The target is UPF0225 protein A6R74_05060 from Halomonadaceae.

Target sequence: MTPTMDQRCPCGSQLTLDKCCGRYHHGEPAPTPEALMRSRYAAFVLGLNDYLLATWHPTTRPVELAPDPETEWKSLSIVGAKPPLDNTGYVHFNACFYGRGRAQKGWHVLAEVSRFVKEQQRWWYIDGTPTLTRLKPRRNDPCLCGSGRKLKVCCGE

Starting minibinder sequence: MWFGHLVRHFIAYEPLSPKDTALAVYEEGKKNPDYRAEIKKESKDILVVYLYDKKSPIVHIARYDAKTDTIKLSSEILQ

Folding the sequences together gives this model.
Amino acid sequence: MTPTMDQRCPCGSQLTLDKCCGRYHHGEPAPTPEALMRSRYAAFVLGLNDYLLATWHPTTRPVELAPDPETEWKSLSIVGAKPPLDNTGYVHFNACFYGRGRAQKGWHVLAEVSRFVKEQQRWWYIDGTPTLTRLKPRRNDPCLCGSGRKLKVCCGE
Amino acid sequence: MWFGHLVRHFIAYEPLSPKDTALAVYEEGKKNPDYRAEIKKESKDILVVYLYDKKSPIVHIARYDAKTDTIKLSSEILQ
Repeated sequence: MTPTMDQRCPCGSQLTLDKCCGRYHHGEPAPTPEALMRSRYAAFVLGLNDYLLATWHPTTRPVELAPDPETEWKSLSIVGAKPPLDNTGYVHFNACFYGRGRAQKGWHVLAEVSRFVKEQQRWWYIDGTPTLTRLKPRRNDPCLCGSGRKLKVCCGE
Repeated sequence: MWFGHLVRHFIAYEPLSPKDTALAVYEEGKKNPDYRAEIKKESKDILVVYLYDKKSPIVHIARYDAKTDTIKLSSEILQ
């Protein structure tokens, strides 16, 4: 029980964190690949590296995760998530972020088809096939965070 | 799953631009003795890195398109 549990979930579900991904962060197993994907995205936004490592399949899990304060995640969009088959599931997502590092400055979209497997009655993240696109949105374009406001009066300030 | 970890590292954890990601995949591929790395310019706007797995028919591909400033990462099985 934390004050942050009343804020909207970063995954974009329109639910508060405590009624969405926060449940999974605190131990409830995610029931589907999509739920796990949303909870991992929220964990990236919130810096919950232990959760990311704990939900990563042991065969593909990195040794450690470095913090990256230069990436500002702005939105998640689930493009598709078919029902799992044979304990394997895929989720196609787009995640927009703004990079502040010299090598990756500006707006980007990370698109990935992420692969998940159910083992020992829980879902694990395995790997994915990412695409990274650098964008140059105009000031009057709709904001990439999904607010519906113009970029210049939203995240573009 | 070396290739997948490498790509995710440069995209998510030590971020590079799409073009620099393709170049980093090529340079890291040259360092890995399990792969033969090749880079080619398919057109004025298209740069492609191939990593041929020496132990299987798998090739990993990093394709950079300068018109869209996009890198796409995939794997294929050679005939």

All structures and outcomes here are computed predictions, and no affinity was measured.

## Trial 1: D69Y

D69Y was predicted to bind far worse than the starting design. Asp69, on the binder's fourth strand, had made a main-chain hydrogen bond with target Arg134 and rested against it. The tyrosine variant could not be placed reliably, perhaps because a bulky, neutral ring suits that arginine less than a small carboxylate does.

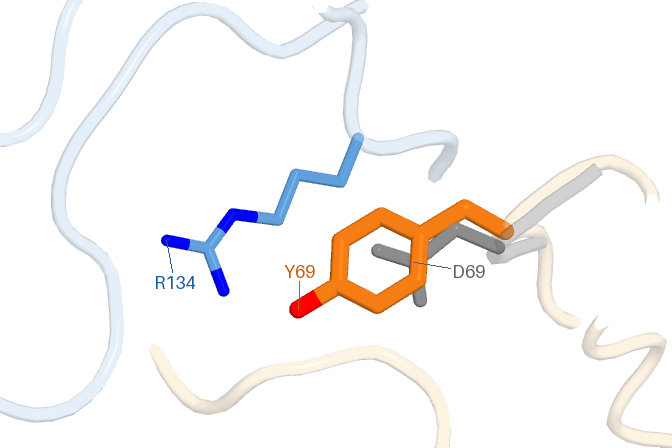
D69Y overlaid on the earlier pose near target Arg134, with the old side chain gray, the new one orange and the target blue. These views use one predicted model apiece and draw its polar contacts as dashes; the discussion ignores those that don't recur across predictions.

## Trial 2: T70V

With T70V, the modelled interface deteriorated sharply. Binder Thr70, on the same strand, had hydrogen-bonded to target Thr133 and lain against it. Valine keeps the shape but swaps the hydroxyl for a methyl, so the lost polar group is the likely cause, although the variant's pose was uncertain.

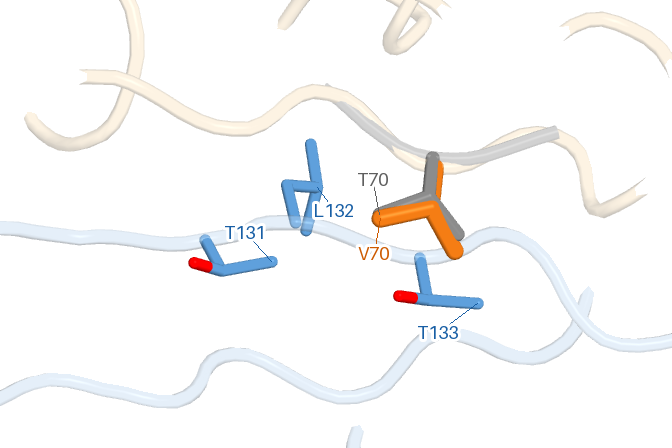
T70V overlaid on the earlier pose, with target Thr131, Leu132 and Thr133.

## Trial 3: P15E+D69S

P15E+D69S was far inferior by the score. The binder's loop residue Pro15 had touched target Asp68 and Gln104, while its Asp69 had paired with target Arg134. No dependable complex emerged, and this trial alone could not apportion the damage.

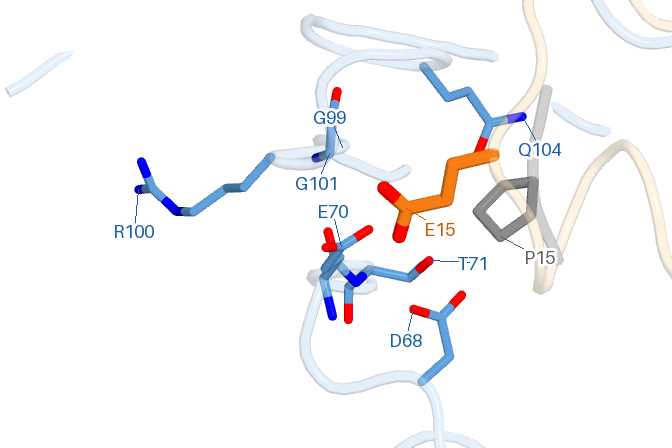
P15E overlaid on the earlier pose, with target residues including Asp68, Glu70 and Gln104.

## Trial 4: I71N+L73S

I71N+L73S was predicted to destabilize the complex severely. Binder Ile71 and Leu73 had met target Leu132 and Pro130, respectively, through both packing and main-chain hydrogen bonds. Making both polar may have stripped the hydrophobic cover from this strand pairing, but the binding mode was unresolved and the two effects could not be separated.

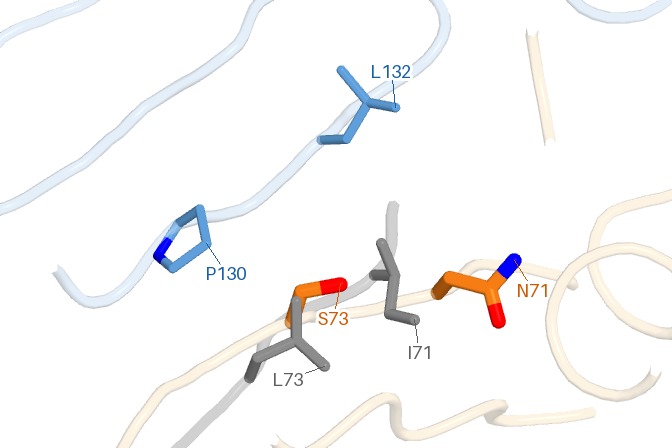
I71N+L73S with target Pro130 and Leu132.

## Trial 5: I11Y

I11Y was predicted to bind much worse. From the binder's first helix, Ile11 had nestled against target Leu110 and Pro130. The variant had no trustworthy placement, and tyrosine may be too large, or too polar at its tip, for this nonpolar patch.

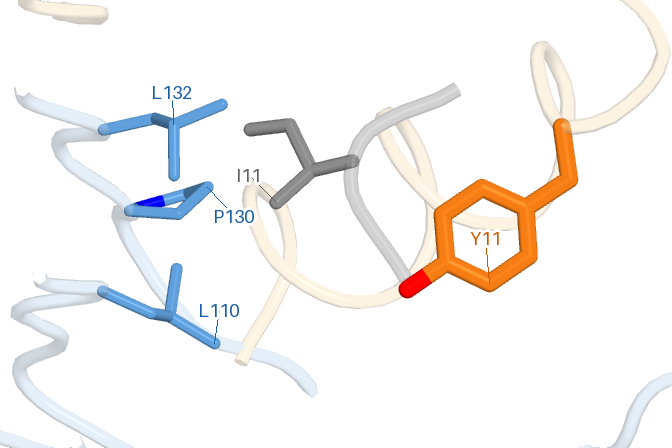
I11Y overlaid on the earlier pose, with target Leu110, Pro130 and Leu132.

## Trial 6: M1N+G4Y

The modelled interface improved with M1N+G4Y, which became the best design so far. Binder Gly4 had made no consistent contact, whereas Tyr4 lay against target Trp56, Tyr125 and Asp127 and hydrogen-bonded to Tyr125. Binder Met1 had leaned on target Thr60, but Asn1 only grazed Thr59 and Thr60. Binder Arg8 also lost its packing against target Trp56. The added aromatic surface is a plausible explanation, though neither edit was tested alone.

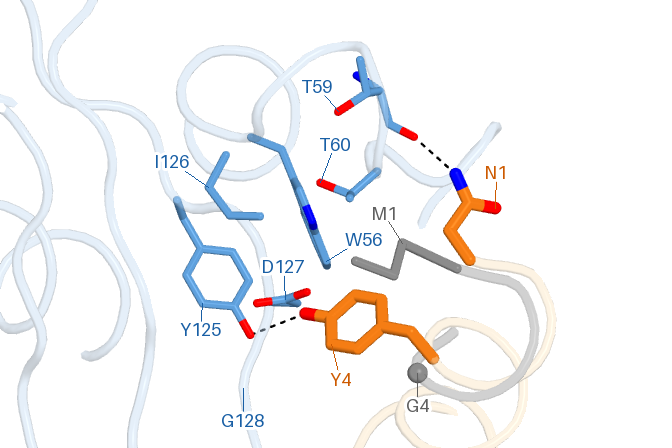
M1N+G4Y with target residues including Trp56, Thr60, Tyr125 and Asp127.

## Trial 7: L73Q

L73Q, added to M1N+G4Y, was predicted to bind better and was carried forward. Binder Gln73 still touched target Pro130, but it traded the main-chain bond there for a hydrogen bond to the Gly128 backbone and also reached Thr129. Elsewhere, binder Tyr4 gained contact with target Gly128, and binder Lys72 with target Thr131. Glutamine probably suits this spot because it is long enough to pack while offering an amide to exposed backbone.

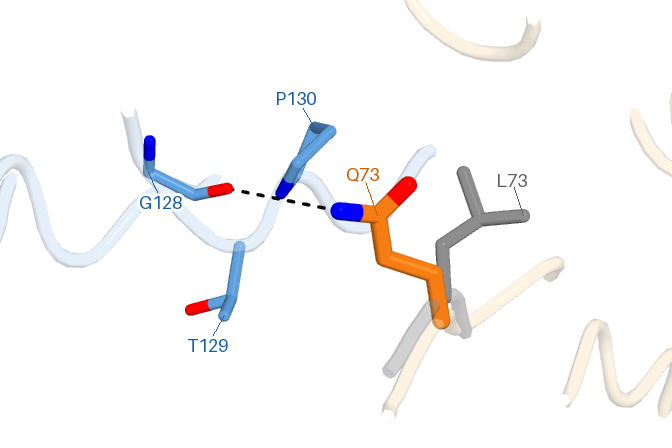
L73Q with target Gly128, Thr129 and Pro130.

## Trial 8: I11Q

By the score, I11Q was far inferior to the best design so far. There, binder Ile11 had sat among target Leu110, Pro130 and Leu132, whose side chains offer an amide no partner. The variant's pose was unreliable, but together with the tyrosine result it suggested a need for a compact hydrocarbon side chain.

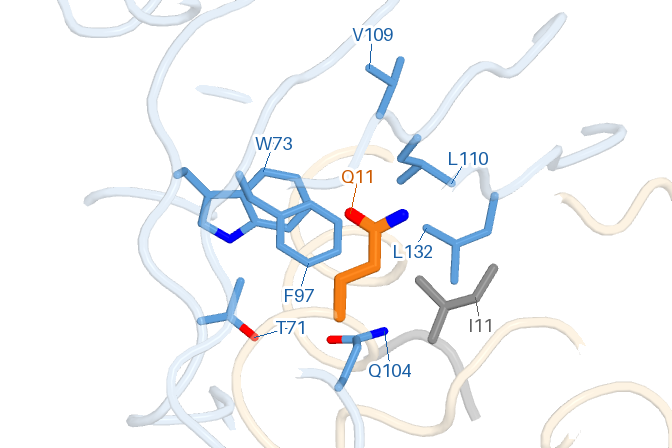
I11Q overlaid on the earlier pose, with target residues including Trp73, Leu110 and Leu132.

## Trial 9: L16A

L16A was predicted to destabilize the complex greatly, leaving no well-defined pose. Binder Leu16 had engaged target Gln104 only through a backbone hydrogen bond, which alanine could also make, so the contacts did not explain the loss. The leucine may help shape the binder's own loop.

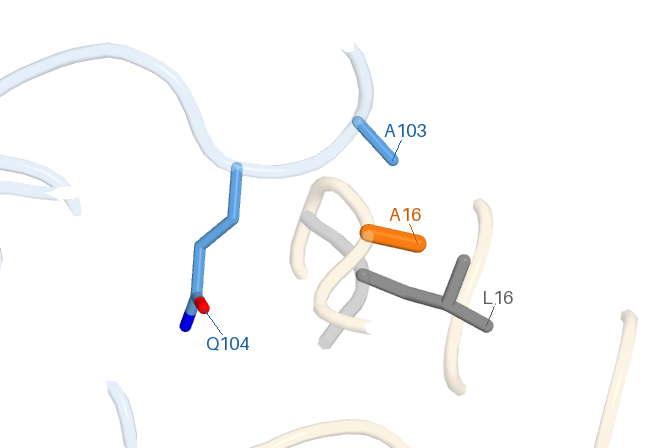
L16A with target Ala103 and Gln104.

## Trial 10: P15E

P15E on its own was predicted to bind far worse. Binder Pro15 had fitted against target Asp68 and Gln104, and without it the binder's position became uncertain. Glutamate may both loosen the loop and bring a repulsive charge toward that aspartate.

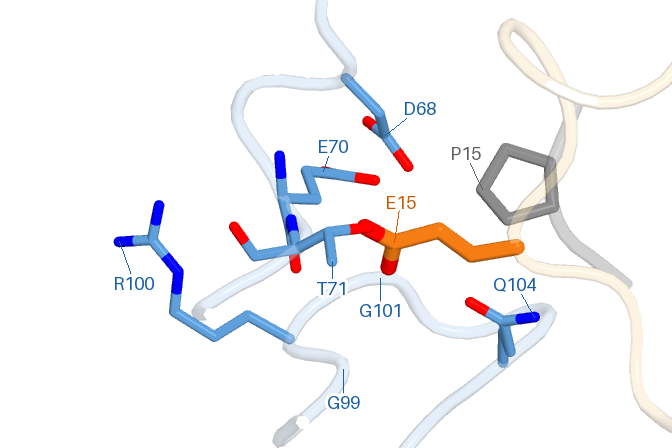
P15E overlaid on the earlier pose, with target residues including Asp68, Arg100 and Gln104.

## Trial 11: D69Y

When D69Y was made on the M1N+G4Y+L73Q background, the modelled interface deteriorated severely. The pairing of binder Asp69 with target Arg134 again gave way to an ill-defined complex. Gains elsewhere had evidently not made tyrosine tolerable here.

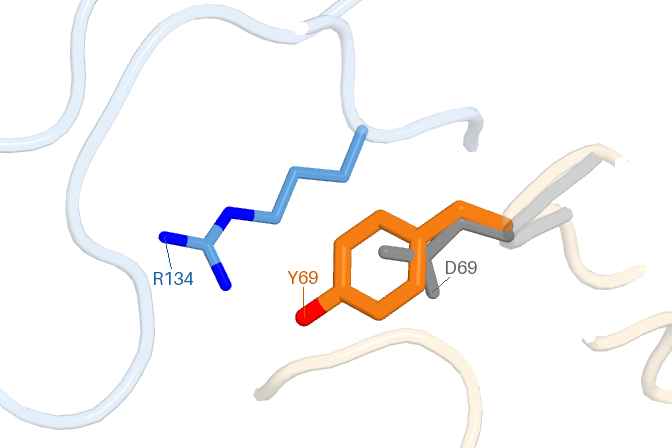
D69Y overlaid on the earlier pose beside target Arg134.

## Trial 12: I11Y

I11Y, repeated on that same background, was far inferior by the score. No convincing arrangement replaced the packing of binder Ile11 against target Leu110, Pro130 and Leu132. As before, the patch seemed to prefer a smaller, wholly nonpolar partner.

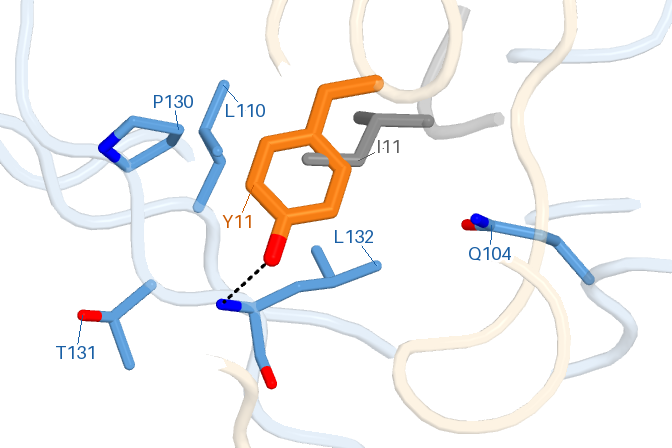
I11Y with target residues including Leu110, Pro130 and Leu132.

## Trial 13: Y13F+L16V

Y13F+L16V was predicted to bind much worse. Binder Tyr13 had rested on target Leu65 and Ala66, and the backbone of binder Leu16 had bonded to target Gln104. Both contacts could in principle survive these edits, yet the variant found no secure pose. Shortening residue 16 may have hurt, as with alanine, but the missing tyrosine hydroxyl could also matter.

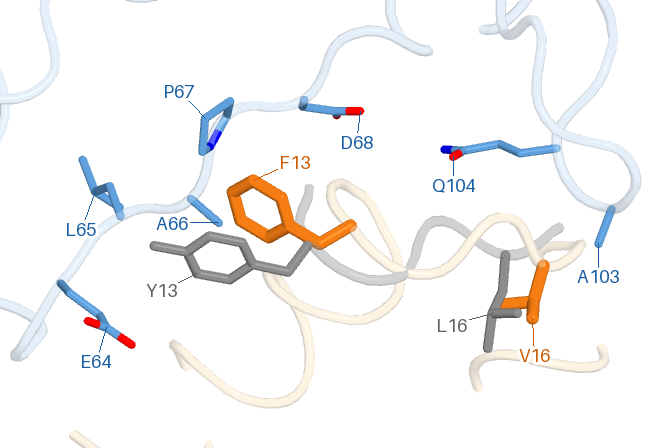
Y13F+L16V with target residues including Leu65, Ala66 and Gln104.

## Trial 14: H5N+P15G

H5N+P15G was predicted to destabilize the complex strongly. Binder His5 had touched target Trp56 and Pro62 and hydrogen-bonded to the Thr60 backbone, while binder Pro15 had met target Asp68 and Gln104. Asparagine offers less packing surface and glycine frees the loop. Either could explain why the pose became doubtful.

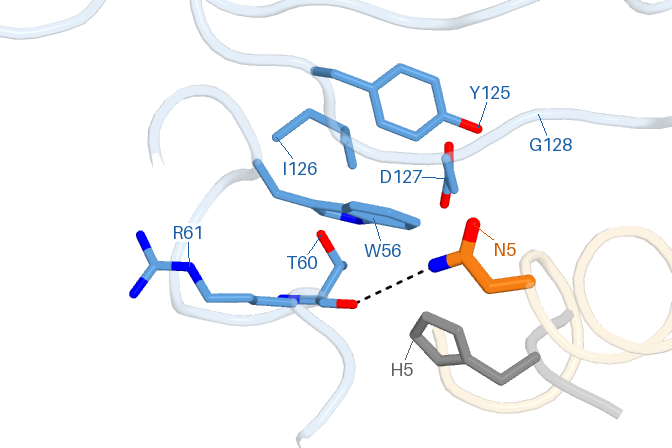
H5N with target residues including Trp56, Thr60 and Arg61.

## Trial 15: S17T

S17T was far inferior by the score. Binder Thr17 kept the main-chain hydrogen bond that serine had made with target Ala103, so the contacts left the result unexplained. A branched side chain may be awkward in this loop.

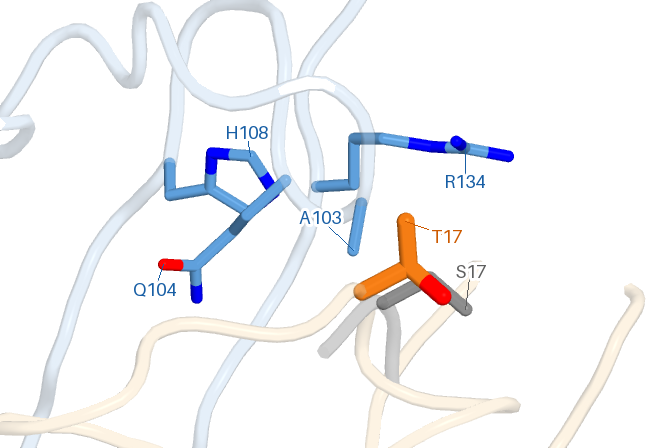
S17T with target Ala103, Gln104, His108 and Arg134.

## Trial 16: S17L

With S17L, the modelled interface deteriorated greatly. Binder Ser17 had paired with the backbone of target Ala103, but the leucine variant could not be positioned with confidence. Taken with threonine, this suggested that the site tolerates little beyond serine's size.

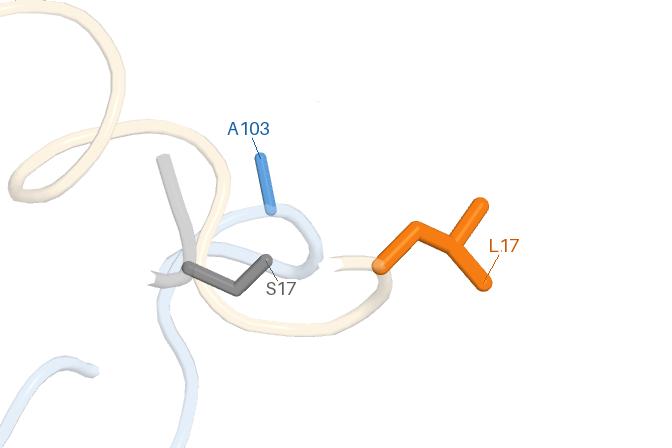
S17L overlaid on the earlier pose near target Ala103.

## Trial 17: D69K

D69K was predicted to bind far worse. It put a positive charge where binder Asp69 had adjoined target Arg134, and no reliable pose resulted. Repulsion may contribute, but since neutral tyrosine also fared badly, loss of the carboxylate is the simpler shared explanation.

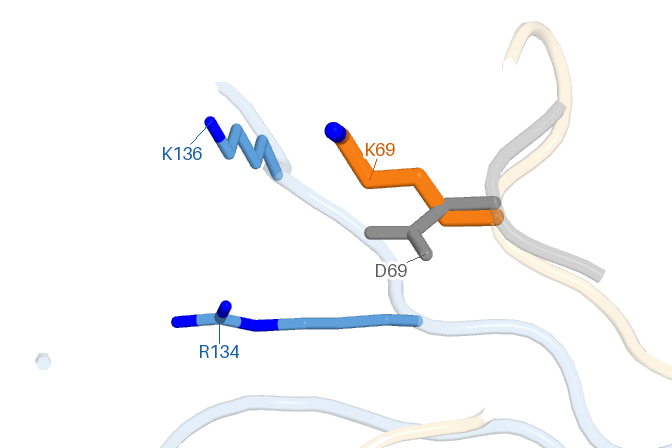
D69K overlaid on the earlier pose, with target Arg134 and Lys136.

## Trial 18: A12L

A12L was predicted to stabilize the complex greatly and became the best design so far. On the binder's first helix, Ala12 had only brushed target Asp68, whereas Leu12 reached target Trp73 and Leu110. Burying that hydrophobic surface probably drove the gain, which came even though binder Thr70 stopped packing against target Thr133.

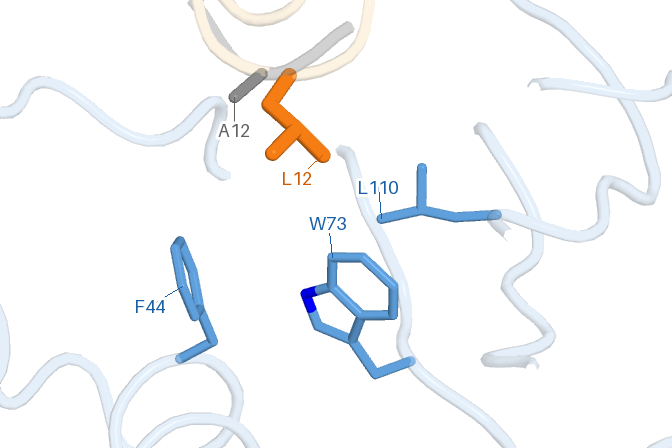
A12L with target Phe44, Trp73 and Leu110.

## Trial 19: K72R

K72R left the modelled interface essentially unchanged and was not kept. Binder Arg72 lay against target Thr131 just as lysine had, so one long, positive side chain apparently served as well as the other.

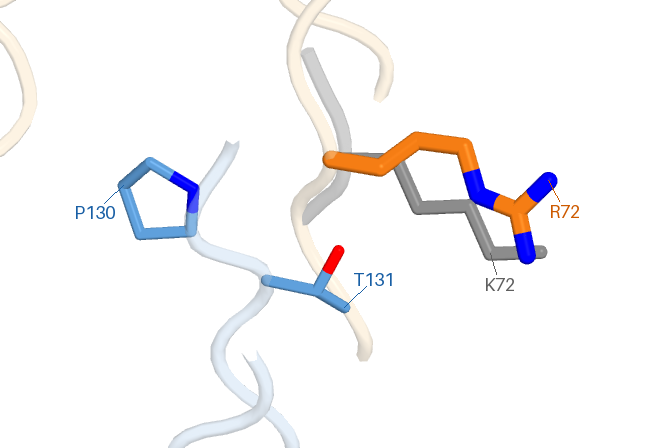
K72R with target Pro130 and Thr131.

## The final design and what the target favors

The best design overall carried M1N+G4Y+A12L+L73Q. Its interface was modelled confidently, and it was predicted to bind far better than the start.

Final sequence: NWFYHLVRHFILYEPLSPKDTALAVYEEGKKNPDYRAEIKKESKDILVVYLYDKKSPIVHIARYDAKTDTIKQSSEILQ

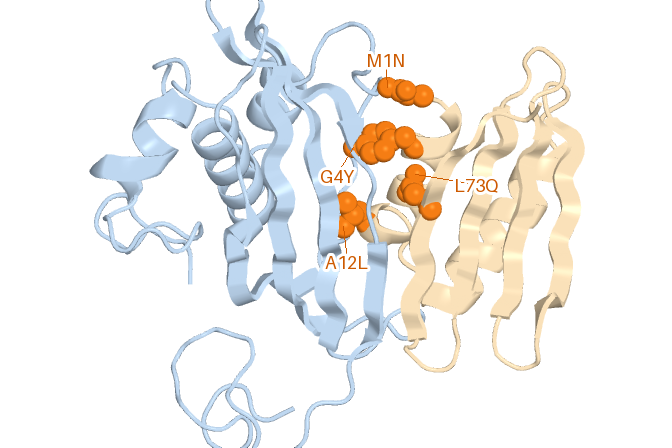
The final complex, with the target pale blue, the binder pale orange and side chains that differ from the start as orange spheres.

On the binder's first helix, the predictions favor aliphatic side chains: leucine at 12 against target Trp73 and Leu110, and isoleucine, rather than tyrosine or glutamine, at 11 against Pro130 and Leu132. They also favor tyrosine at 4 beside target Tyr125, though it was tested only together with asparagine at 1. Binder His5, Tyr13 and Arg8, the last salt-bridged to target Glu112, add contacts whose individual worth was not isolated.

In the binder's loop by target Ala103 and Gln104, the predictions favor rigid Pro15, full-length Leu16 and small Ser17. Even residues that touch only through their backbone were costly to replace.

Along the binder's fourth strand, they favor aspartate at 69 facing target Arg134, a threonine hydroxyl at 70 by Thr133, and glutamine at 73 against Thr129 and Pro130. Hydrophobic Ile71, changed only in a pair, is best kept against target Leu132, while position 72 accepts lysine or arginine. The changes to avoid on this strand are removing the acid at 69, removing the hydroxyl at 70, and making 71 and 73 small and polar together.